# Reading a Nanobody Interface on a Streptomyces STAS Domain

The target is a STAS domain-containing protein from Streptomyces, and the sequence here may be just one domain of it. STAS domains are best known from bacterial anti-sigma factor antagonists and sulfate transporters.

Target sequence: MFEDSGVFCEIEVRRSGAMTVAVLRGELDLSAAHQVGPVLVRLVDGPGTDLVLDLRQVSFLDCGGIGMLCRVRNQALARQGRLRLVVDSPFLLRTLRVLGLEGPLGVMPGLDRDPARASAEASG

The binder is a nanobody, a single antibody domain that usually grips its target through three loops, CDR1 to CDR3.

Starting nanobody: QVQLQESGGGLVQAGGSLRLSCVASGRLSSNYFMVWFRQAPGKERKFVAAISEDDTLYAESVKGRFTISRDNAKNTVHLQMNSLKPEDTAVYYCHSIDLTNLNDYWGKGTQVTVSS

Predicted complex (target, then binder):
């Protein structure tokens, strides 16, 4: 767990229209979820927020962290927004796959300069 | 809407075994996963094991000693705990996520006490 962000020390919040990118770092377990979950829920509290969580610097994910991701996704949808995840760790991807969550949580390949544009062009 | 109830906790001597059960009342969709967490006194809840339709995950501290299994006919998930150690003393909680809506549900917990 890193200084200042509790669980995460790199928060690069970029808003381009409705899109927001948050970078998470460290271990995402139930304890981390209690600390950062409310922050993430507030990020999607505005209507139509398109939140991308970048998990490429997350070193550990268990079902406590996954529960938080599910709650953030549900809040985003409740506000007519969405959640997508950037994940490239084989262990995190395997965890999500074993639990059947790659689709429901919007796992996407890496983040580039055009995720907002690619999303808009794909209608989604 | 969904209620989870754990059972099977109790007092056992180190090296012994217990089998926990978690029964869902109400109907989860057919597409869910179930998780065991545990909370030692004064500590945060920690992941123990999870089971989806086809696969399982375990915390490193319990691999080889605990086995999670699922009885679809009874909407029940079990945690077989072997070679118990005093460090396994905790309240064990059942947790489920319904994959159709990603809502989650918690049970009330069952106490496991492992004496030396």
């Amino acid at each position: 767990m890193f200084e200042d962000s509790g669980v995460f020390c790199e928060i690069e919040v970029r808003r381009s229209g409705a899109m927001t990118v948050a970078v998470l770092r460290g271990e995402l377990d139930l304890s981390a979820a209690h600390q950062v979950g409310p922050v993430l829920v507030r990020l999607v509290d505005g209507p139509g927020t398109d939140l991308v969580l970048d998990l490429r610097q997350v070193s550990f994910l268990d079902c406590g962290g996954i529960g938080m991701l599910c709650r953030v996704r549900n809040q985003a949808l409740a506000r007519q927004g969405r959640l997508r995840l950037v994940v490239d760790s084989p262990f995190l991807l395997r965890t999500l796959r074993v639990l059947g969550l790659e689709g429901p949580l919007g796992v996407m390949p890496g983040l580039d300069r055009d995720p907002a544009r690619a999303s808009a062009e794909a209608s989604g | 809407q969904v209620q989870l109830q754990e059972s099977g906790g109790g007092l056992v001597q180190a090296g012994g075994s217990l089998r926990l059960s978690c029964v869902a009342s109400g109907r989860l969709s057919s597409n869910y996963f179930m998780v065991w967490f545990r909370q030692a006194p004064g500590k945060e809840r920690k992941f123990v094991a999870a089971i989806s339709e086809d696969d399982t995950l375990y915390a490193e501290s319990v691999k080889g000693r605990f086995t999670i299994s699922r009885d679809n006919a009874k909407n029940t998930v079990h945690l077989q705990m072997n070679s118990l150690k005093p460090e396994d003393t905790a309240v064990y909680y059942c947790h489920s996520i319904d994959l159709t809506n990603l809502n989650d549900y918690w049970g009330k917990g069952t106490q496991v006490t492992v004496s030396s």

Residues are numbered sequentially along each chain as shown, not by an antibody scheme.

The site is mostly helical and largely apolar. One stretch of the target offers Cys63, Gly64 and Cys70, then turns polar at Arg71, Arg73 and Asn74. A second supplies Val98, Leu99, Leu101 and Pro104, and Leu30 sits at an edge. In the starting complex, the binder's CDR1 and framework cover Cys63 and Leu30, CDR2 meets Val98 and Leu99, and CDR3 reaches Cys70, Arg71 and Asn74.

A structure prediction model supplies all the binding results and complexes below; no assay has tested any of them. Each mutant is compared with the current lead, the best design so far, which at first is the starting nanobody.

## Leu102 to Ile

Q: True or false: relative to the current lead, Leu102 to Ile in CDR3 would favor binding to the target?

A: False; it is predicted to disfavor binding, by a large margin. In the lead, the binder's Leu102 nestles against the target's Cys70, Arg73 and Pro104, while its backbone hydrogen-bonds to Asn74. With Ile, the model settles on no reliable placement, so there are no new contacts to compare. Ile is as apolar as Leu but shaped differently, so side-chain shape may matter here. The lead stays as it was.

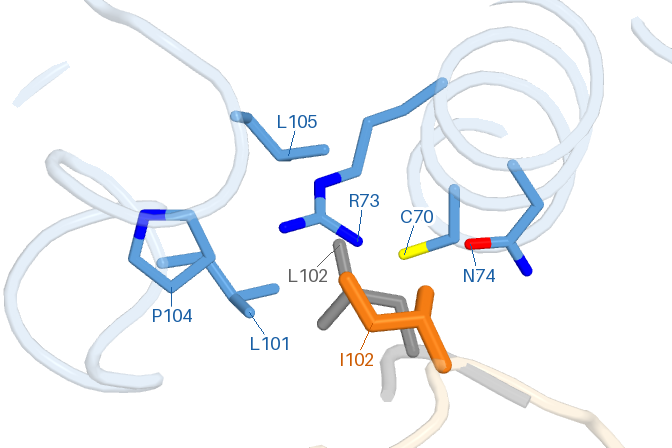
Leu102 to Ile in the binder, near the target's Cys70, Arg73, Asn74, Leu101, Pro104 and Leu105, with the old side chain gray, the new one orange and the target blue. Only one of the repeated predictions is pictured each time, with dashes for its possible hydrogen bonds; the text goes by what most predictions agree on, which may be fewer bonds.

## Asp55 to Gly

Q: Should I prioritize Asp55 to Gly, in CDR2, when choosing which binders to make?

A: Yes, prioritize it; predicted binding rises. The binder's Asp55 rests against the target's Val98, and Gly55 hardly meets it. Neighboring Asp54 takes up contact with Val98 instead. Removing a charge beside an apolar valine may be what helps. This mutant becomes the current lead.

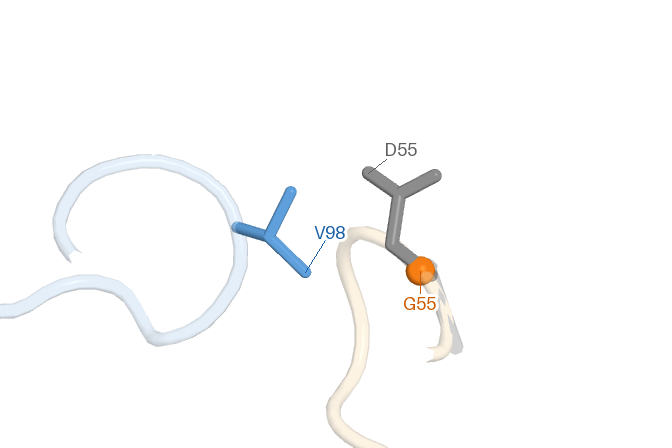
Asp55 to Gly in the binder, beside the target's Val98.

## Leu102 to Trp

Q: I'd be thankful to know whether Leu102 to Trp gains or loses affinity relative to the current lead, which now carries Gly55.

A: It loses affinity, and by a lot, according to the model. Trp102 keeps the contacts with the target's Cys70, Arg73 and Pro104 and the backbone hydrogen bond to Asn74, and it even adds side-chain contact with Asn74. The losses are elsewhere: the binder's Asp54 leaves Val98, Ile97 leaves Cys70, and Leu99 leaves the target's Leu101. Trp is much larger than Leu, and its bulk may disturb the neighbors. The lead is unchanged.

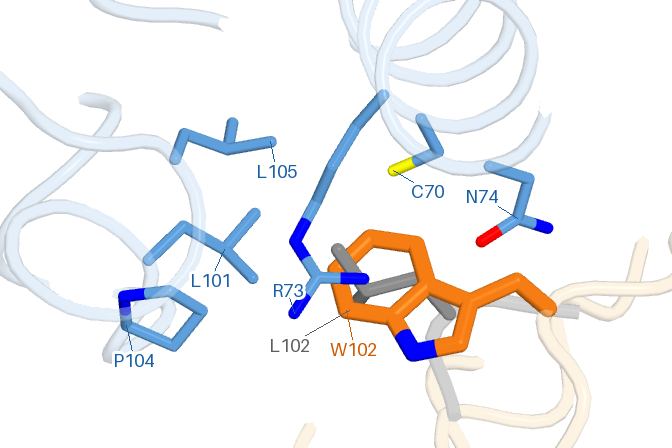
Leu102 to Trp in the binder, near the target's Cys70, Arg73, Asn74, Leu101, Pro104 and Leu105.

## Ser52 to Lys

Q: Is binding better after Ser52 to Lys in CDR2, or not?

A: Not; it is predicted to be far worse. In the lead, the Ser52 side chain hydrogen-bonds to the backbone of the target's Val98 and touches Leu99. Lys52 keeps only the Leu99 contact. The binder's Asp54 also loses Val98, and Leu57 loses both Val98 and Leu99. A long, charged side chain is probably a poor match for this apolar patch. The lead keeps Ser52.

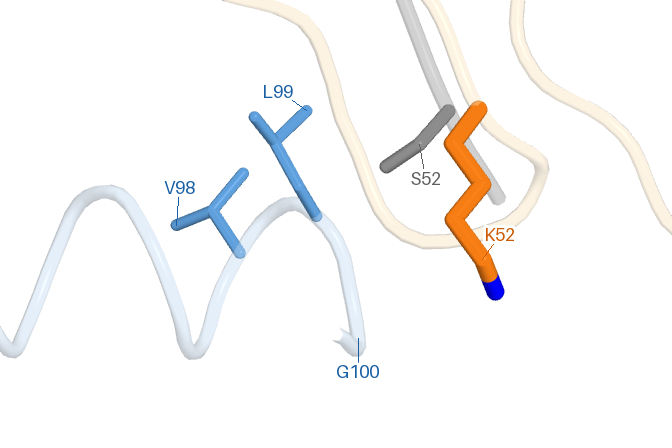
Ser52 to Lys in the binder, near the target's Val98, Leu99 and Gly100.

## Asp104 to Gln

Q: True or false: relative to the current lead, Asp104 to Gln in CDR3 would favor binding?

A: True, as the model predicts it. Asp104 forms a salt bridge with the target's Arg71. Gln104 gives that up, and its side chain instead hydrogen-bonds to the backbone of Gly67 and lies against that residue. A neutral, polar side chain may suit this spot, though the contacts alone don't show why the exchange pays. Gln104 joins Gly55 in the current lead.

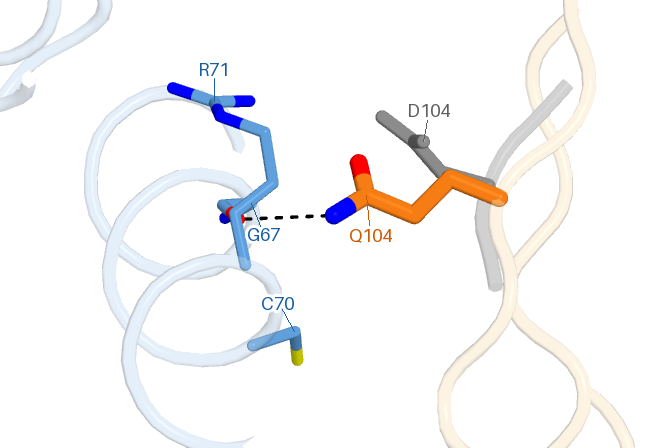
Asp104 to Gln in the binder, near the target's Gly67, Cys70 and Arg71.

## Ser52 to Gly

Q: Should I prioritize Ser52 to Gly when choosing which binders to make?

A: No particular reason to; predicted binding is about the same. Gly52 has no side chain to hydrogen-bond to the Val98 backbone, and it only grazes the target's Val98 and Leu99. The binder's Phe37 also loses its contact with Leu30. The unchanged result suggests that Ser52's hydrogen bond adds little overall. The lead retains Ser52.

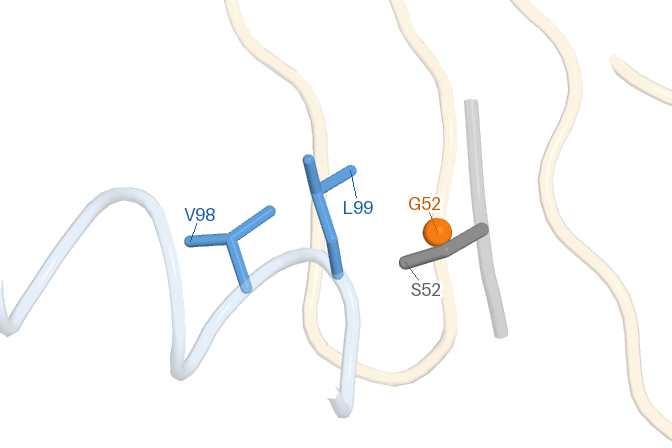
Ser52 to Gly in the binder, near the target's Val98 and Leu99.

## Ile97 to Arg

Q: Would you tell me whether Ile97 to Arg, in CDR3, loses or gains affinity relative to the current lead?

A: It loses affinity, with a large predicted drop. Arg97 still touches the target's Cys70, as Ile97 did, and the binder's Leu99 picks up Gly100. Yet Phe37 and Arg45 both lose Leu30, and Gln104 loses its hydrogen bond to the Gly67 backbone. Placing a positive charge in a largely apolar contact is a likely cost. The lead does not change.

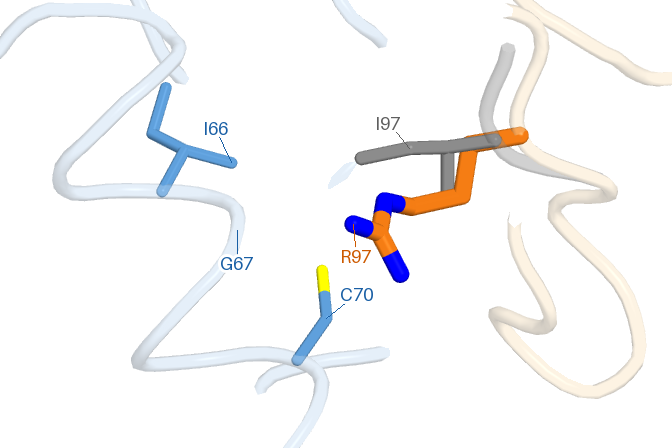
Ile97 to Arg in the binder, near the target's Ile66, Gly67 and Cys70.

## Gly55 to Leu with Thr56 to Gly

Q: Is binding better after the paired CDR2 substitutions Gly55 to Leu and Thr56 to Gly, or not?

A: Not; the model puts it far worse. Leu55 gains contact with the target's Val98, which Gly55 scarcely meets. Gly56 gives up the faint contact Thr56 had there, and the binder's Asp54 loses Val98 too. These small changes don't account for so large a drop, and the pair can't be untangled. Gly55 and Thr56 stay in the lead.

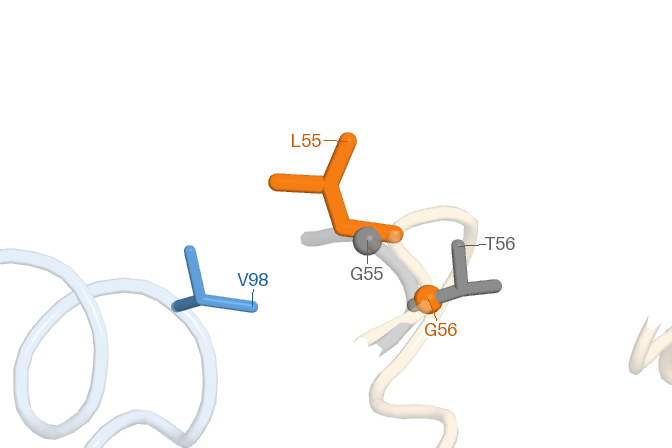
Gly55 to Leu and Thr56 to Gly in the binder, near the target's Val98.

## Asp54 to Ser

Q: True or false: relative to the current lead, Asp54 to Ser in CDR2 would favor binding?

A: False; predicted binding is essentially unaffected. Asp54 lies against the target's Val98, and so does Ser54. The charge at this position seems to contribute little, since removing it changes neither the contact nor the result. The lead keeps Asp54.

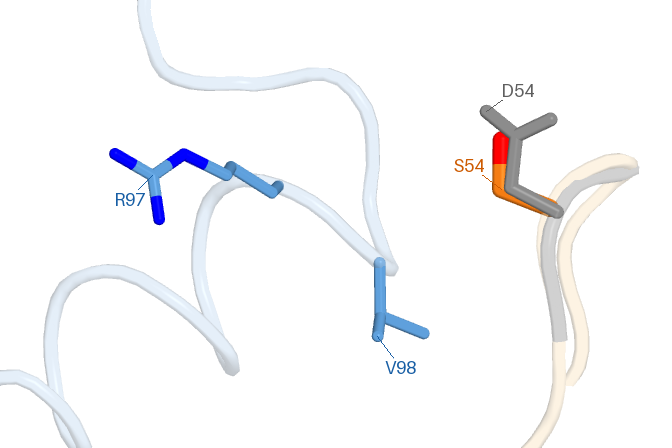
Asp54 to Ser in the binder, near the target's Arg97 and Val98.

## Thr100 to Ser

Q: Should I prioritize Thr100 to Ser, in CDR3, when choosing which binders to make?

A: There is no particular reason to; predicted binding is about unchanged. Neither Thr100 nor Ser100 makes a lasting contact with the target. Both are small and polar, so a neutral result is unsurprising. Thr100 remains.

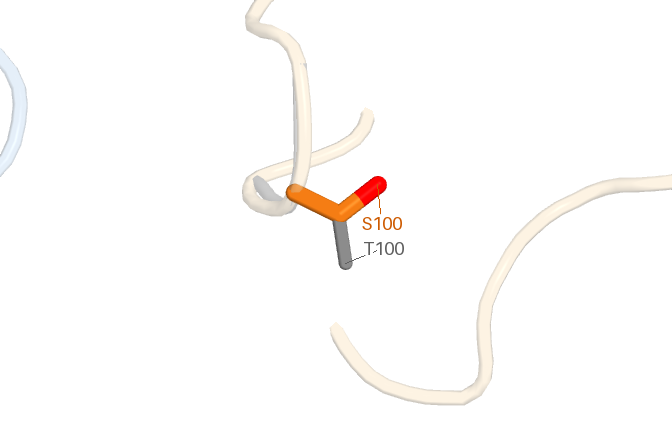
Thr100 to Ser in the binder's CDR3, with no target residue close enough to be drawn.

## Phe33 to Ile with Leu99 to Ile

Q: Does a mutant with Phe33 to Ile in CDR1 and Leu99 to Ile in CDR3 gain or lose affinity relative to the current lead?

A: It gains affinity, by the model's prediction. Ile33 keeps Phe33's contacts with the target's Leu99 and Leu101. The binder's own residue 99 loosens its hold: Leu99 sits firmly on the target's Leu101, while Ile99 only brushes Leu99, Gly100, Leu101 and Pro104. Less bulk with the same apolar character may fit better, but the pair doesn't show which substitution helps. Both enter the current lead.

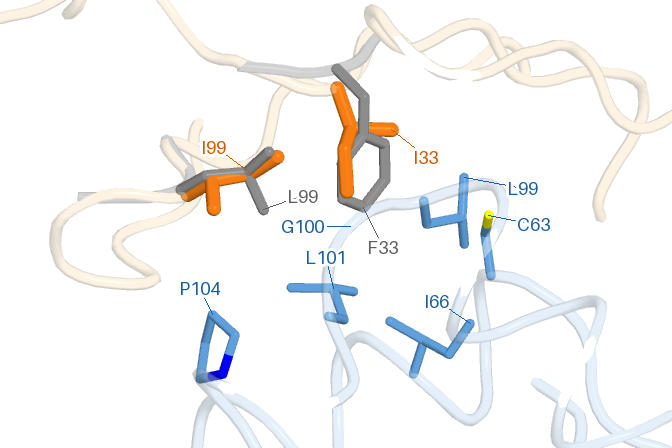
Phe33 to Ile and Leu99 to Ile in the binder, near the target's Cys63, Ile66, Leu99, Gly100, Leu101 and Pro104.

## Asp54 to Met

Q: Is binding better after Asp54 to Met, or not?

A: Not better; the prediction is about level with the lead. Met54 rests on the target's Val98, just as Asp54 does. An apolar side chain here apparently brings no more than an acidic one, perhaps because Val98 is the only partner in either case. Asp54 stays.

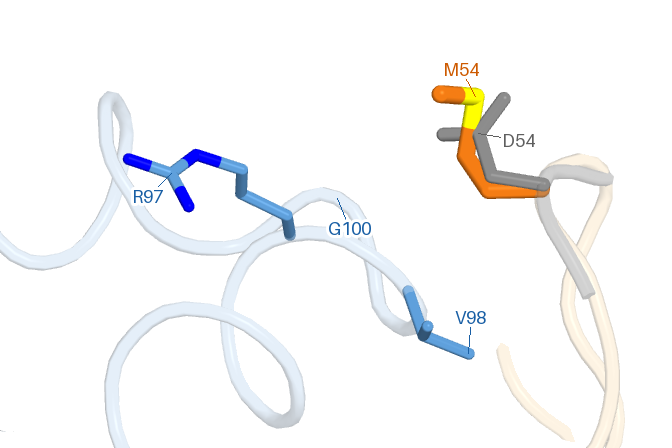
Asp54 to Met in the binder, near the target's Arg97, Val98 and Gly100.

## Asn101 to Thr

Q: True or false: relative to the current lead, Asn101 to Thr in CDR3 would favor binding?

A: False; binding is predicted to be about the same. The binder's residue 101 hydrogen-bonds to the target's Asn74 through its backbone, and Thr101 preserves that bond. Since the side chain isn't the part making the contact, exchanging it may matter little. The lead keeps Asn101.

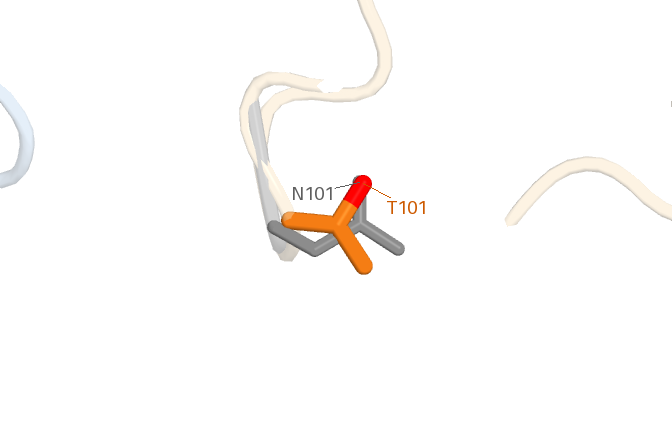
Asn101 to Thr in the binder's CDR3, with no target residue close enough to be drawn.

## Thr100 to Ser, on the newer lead

Q: Should I prioritize Thr100 to Ser now that the lead carries Ile33 and Ile99?

A: No particular reason; the predicted binding again hardly moves. Residue 100 still has no lasting contact with the target, whether Thr or Ser, so the similar polarity of the two plausibly leaves little to gain or lose. The lead is unchanged.

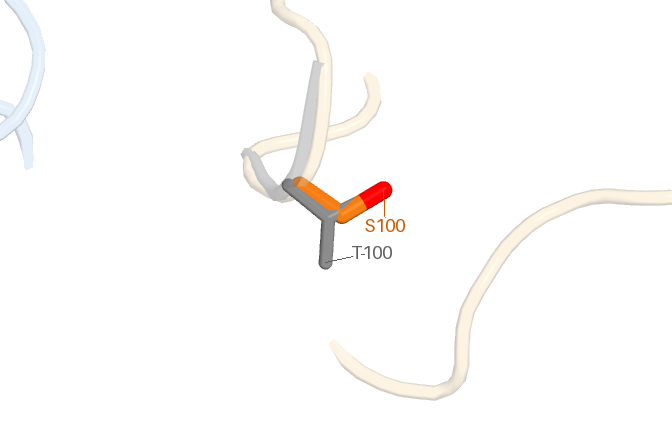
Thr100 to Ser in the newer lead, with no target residue close enough to be drawn.

## Ile33 to Thr with Ile97 to Met

Q: I'd be glad to learn whether Ile33 to Thr in CDR1 plus Ile97 to Met in CDR3 loses or gains affinity relative to the current lead.

A: It loses affinity in the prediction, a clear drop. Ile33 covers the target's Leu99 and Leu101; the Thr33 side chain hydrogen-bonds to the Leu99 backbone instead. Met97 makes firmer contact than Ile97, touching Ile66, Cys70 and Leu101, but the binder's Glu44 loses its hydrogen bond to Ser31. Less apolar cover at residue 33 could be the cost, though the two substitutions aren't separated. Both isoleucines stay.

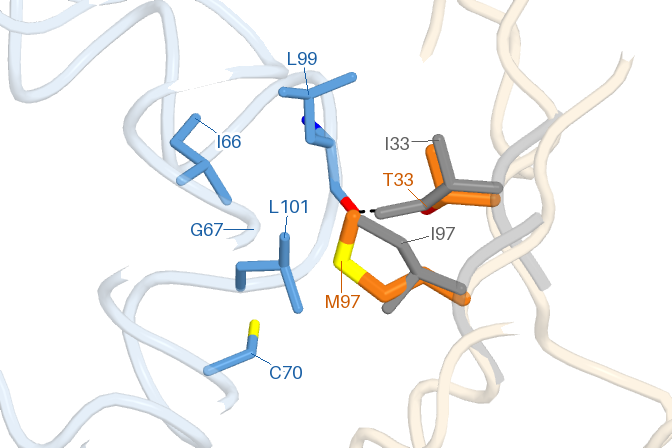
Ile33 to Thr and Ile97 to Met in the binder, near the target's Ile66, Gly67, Cys70, Leu99 and Leu101.

## Leu102 to Ile with Gln104 to Lys

Q: Is binding better after the CDR3 pair Leu102 to Ile and Gln104 to Lys, or not?

A: Not; it is predicted to be far worse. Leu102 sits against the target's Cys70, Arg73, Pro104 and Leu105, with a backbone hydrogen bond to Asn74; Ile102 only skims Asn74. Lys104 loses Gln104's contacts with Gly67. The whole binder shifts, so Ile99 gains Cys70 and Arg73 while Phe37 loses Cys63. A positive charge near the target's arginines may hurt, but the pair can't divide the blame. The lead stands.

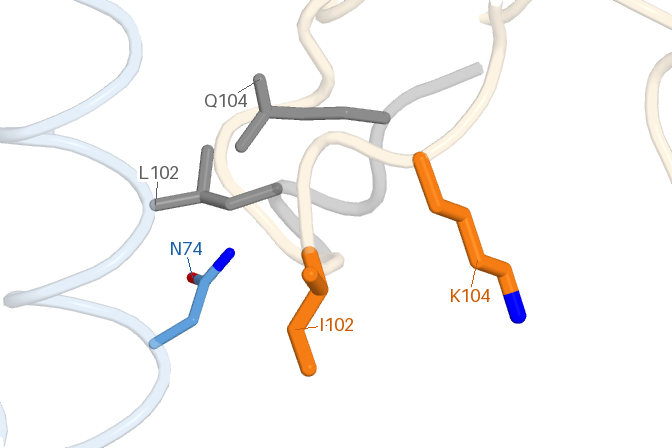
Leu102 to Ile and Gln104 to Lys in the binder, with the old binder laid onto the new pose, near the target's Asn74.

## The final design

The best design carries Phe33 to Ile, Asp55 to Gly, Leu99 to Ile and Asp104 to Gln, and is predicted to bind far better than the starting nanobody.

Final nanobody: QVQLQESGGGLVQAGGSLRLSCVASGRLSSNYIMVWFRQAPGKERKFVAAISEDGTLYAESVKGRFTISRDNAKNTVHLQMNSLKPEDTAVYYCHSIDITNLNQYWGKGTQVTVSS

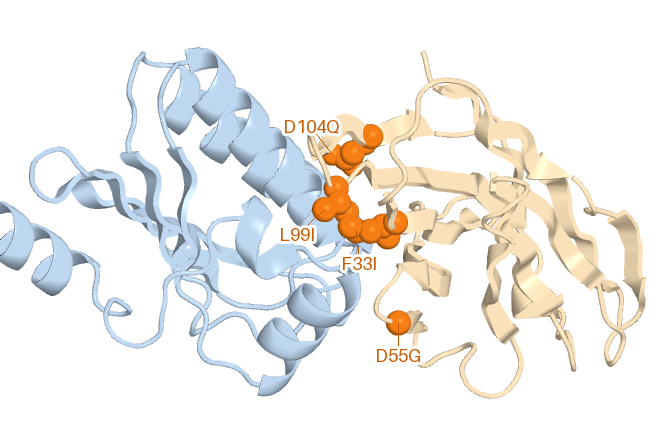
The whole final complex, with the target pale blue, the binder pale orange and the side chains that differ from the start shown as orange spheres.

## What this target wants from a binder

The predictions favor an apolar binder center with selective polar contacts around it. Position 102 is the most demanding: keep Leu, which meets Cys70, Arg73, Pro104 and Leu105. Trp alone and Ile alone both fall far behind.

At position 33, favor an apolar side chain over Leu99 and Leu101. Ile does well alongside Ile99, and Thr does poorly alongside Met97, so neither result belongs to residue 33 alone. At position 97, avoid Arg; Met remains unresolved.

In CDR2, Gly55 is preferred to Asp, while Leu55 has failed only together with Gly56. Position 52 accepts Ser or Gly but not Lys. Position 54 is tolerant, with Asp, Ser and Met all resting on Val98.

At position 104, the predictions favor neutral Gln, which reaches the Gly67 backbone, over Asp. Lys looks unpromising, but was tried only with Ile102. Positions 100 and 101 leave freedom for small polar changes, the latter while its backbone still bonds to Asn74. The untested framework contacts of Phe37, Arg45 and Phe47 with Leu30, Asp62, Cys63 and Gly64 seem sensible to keep.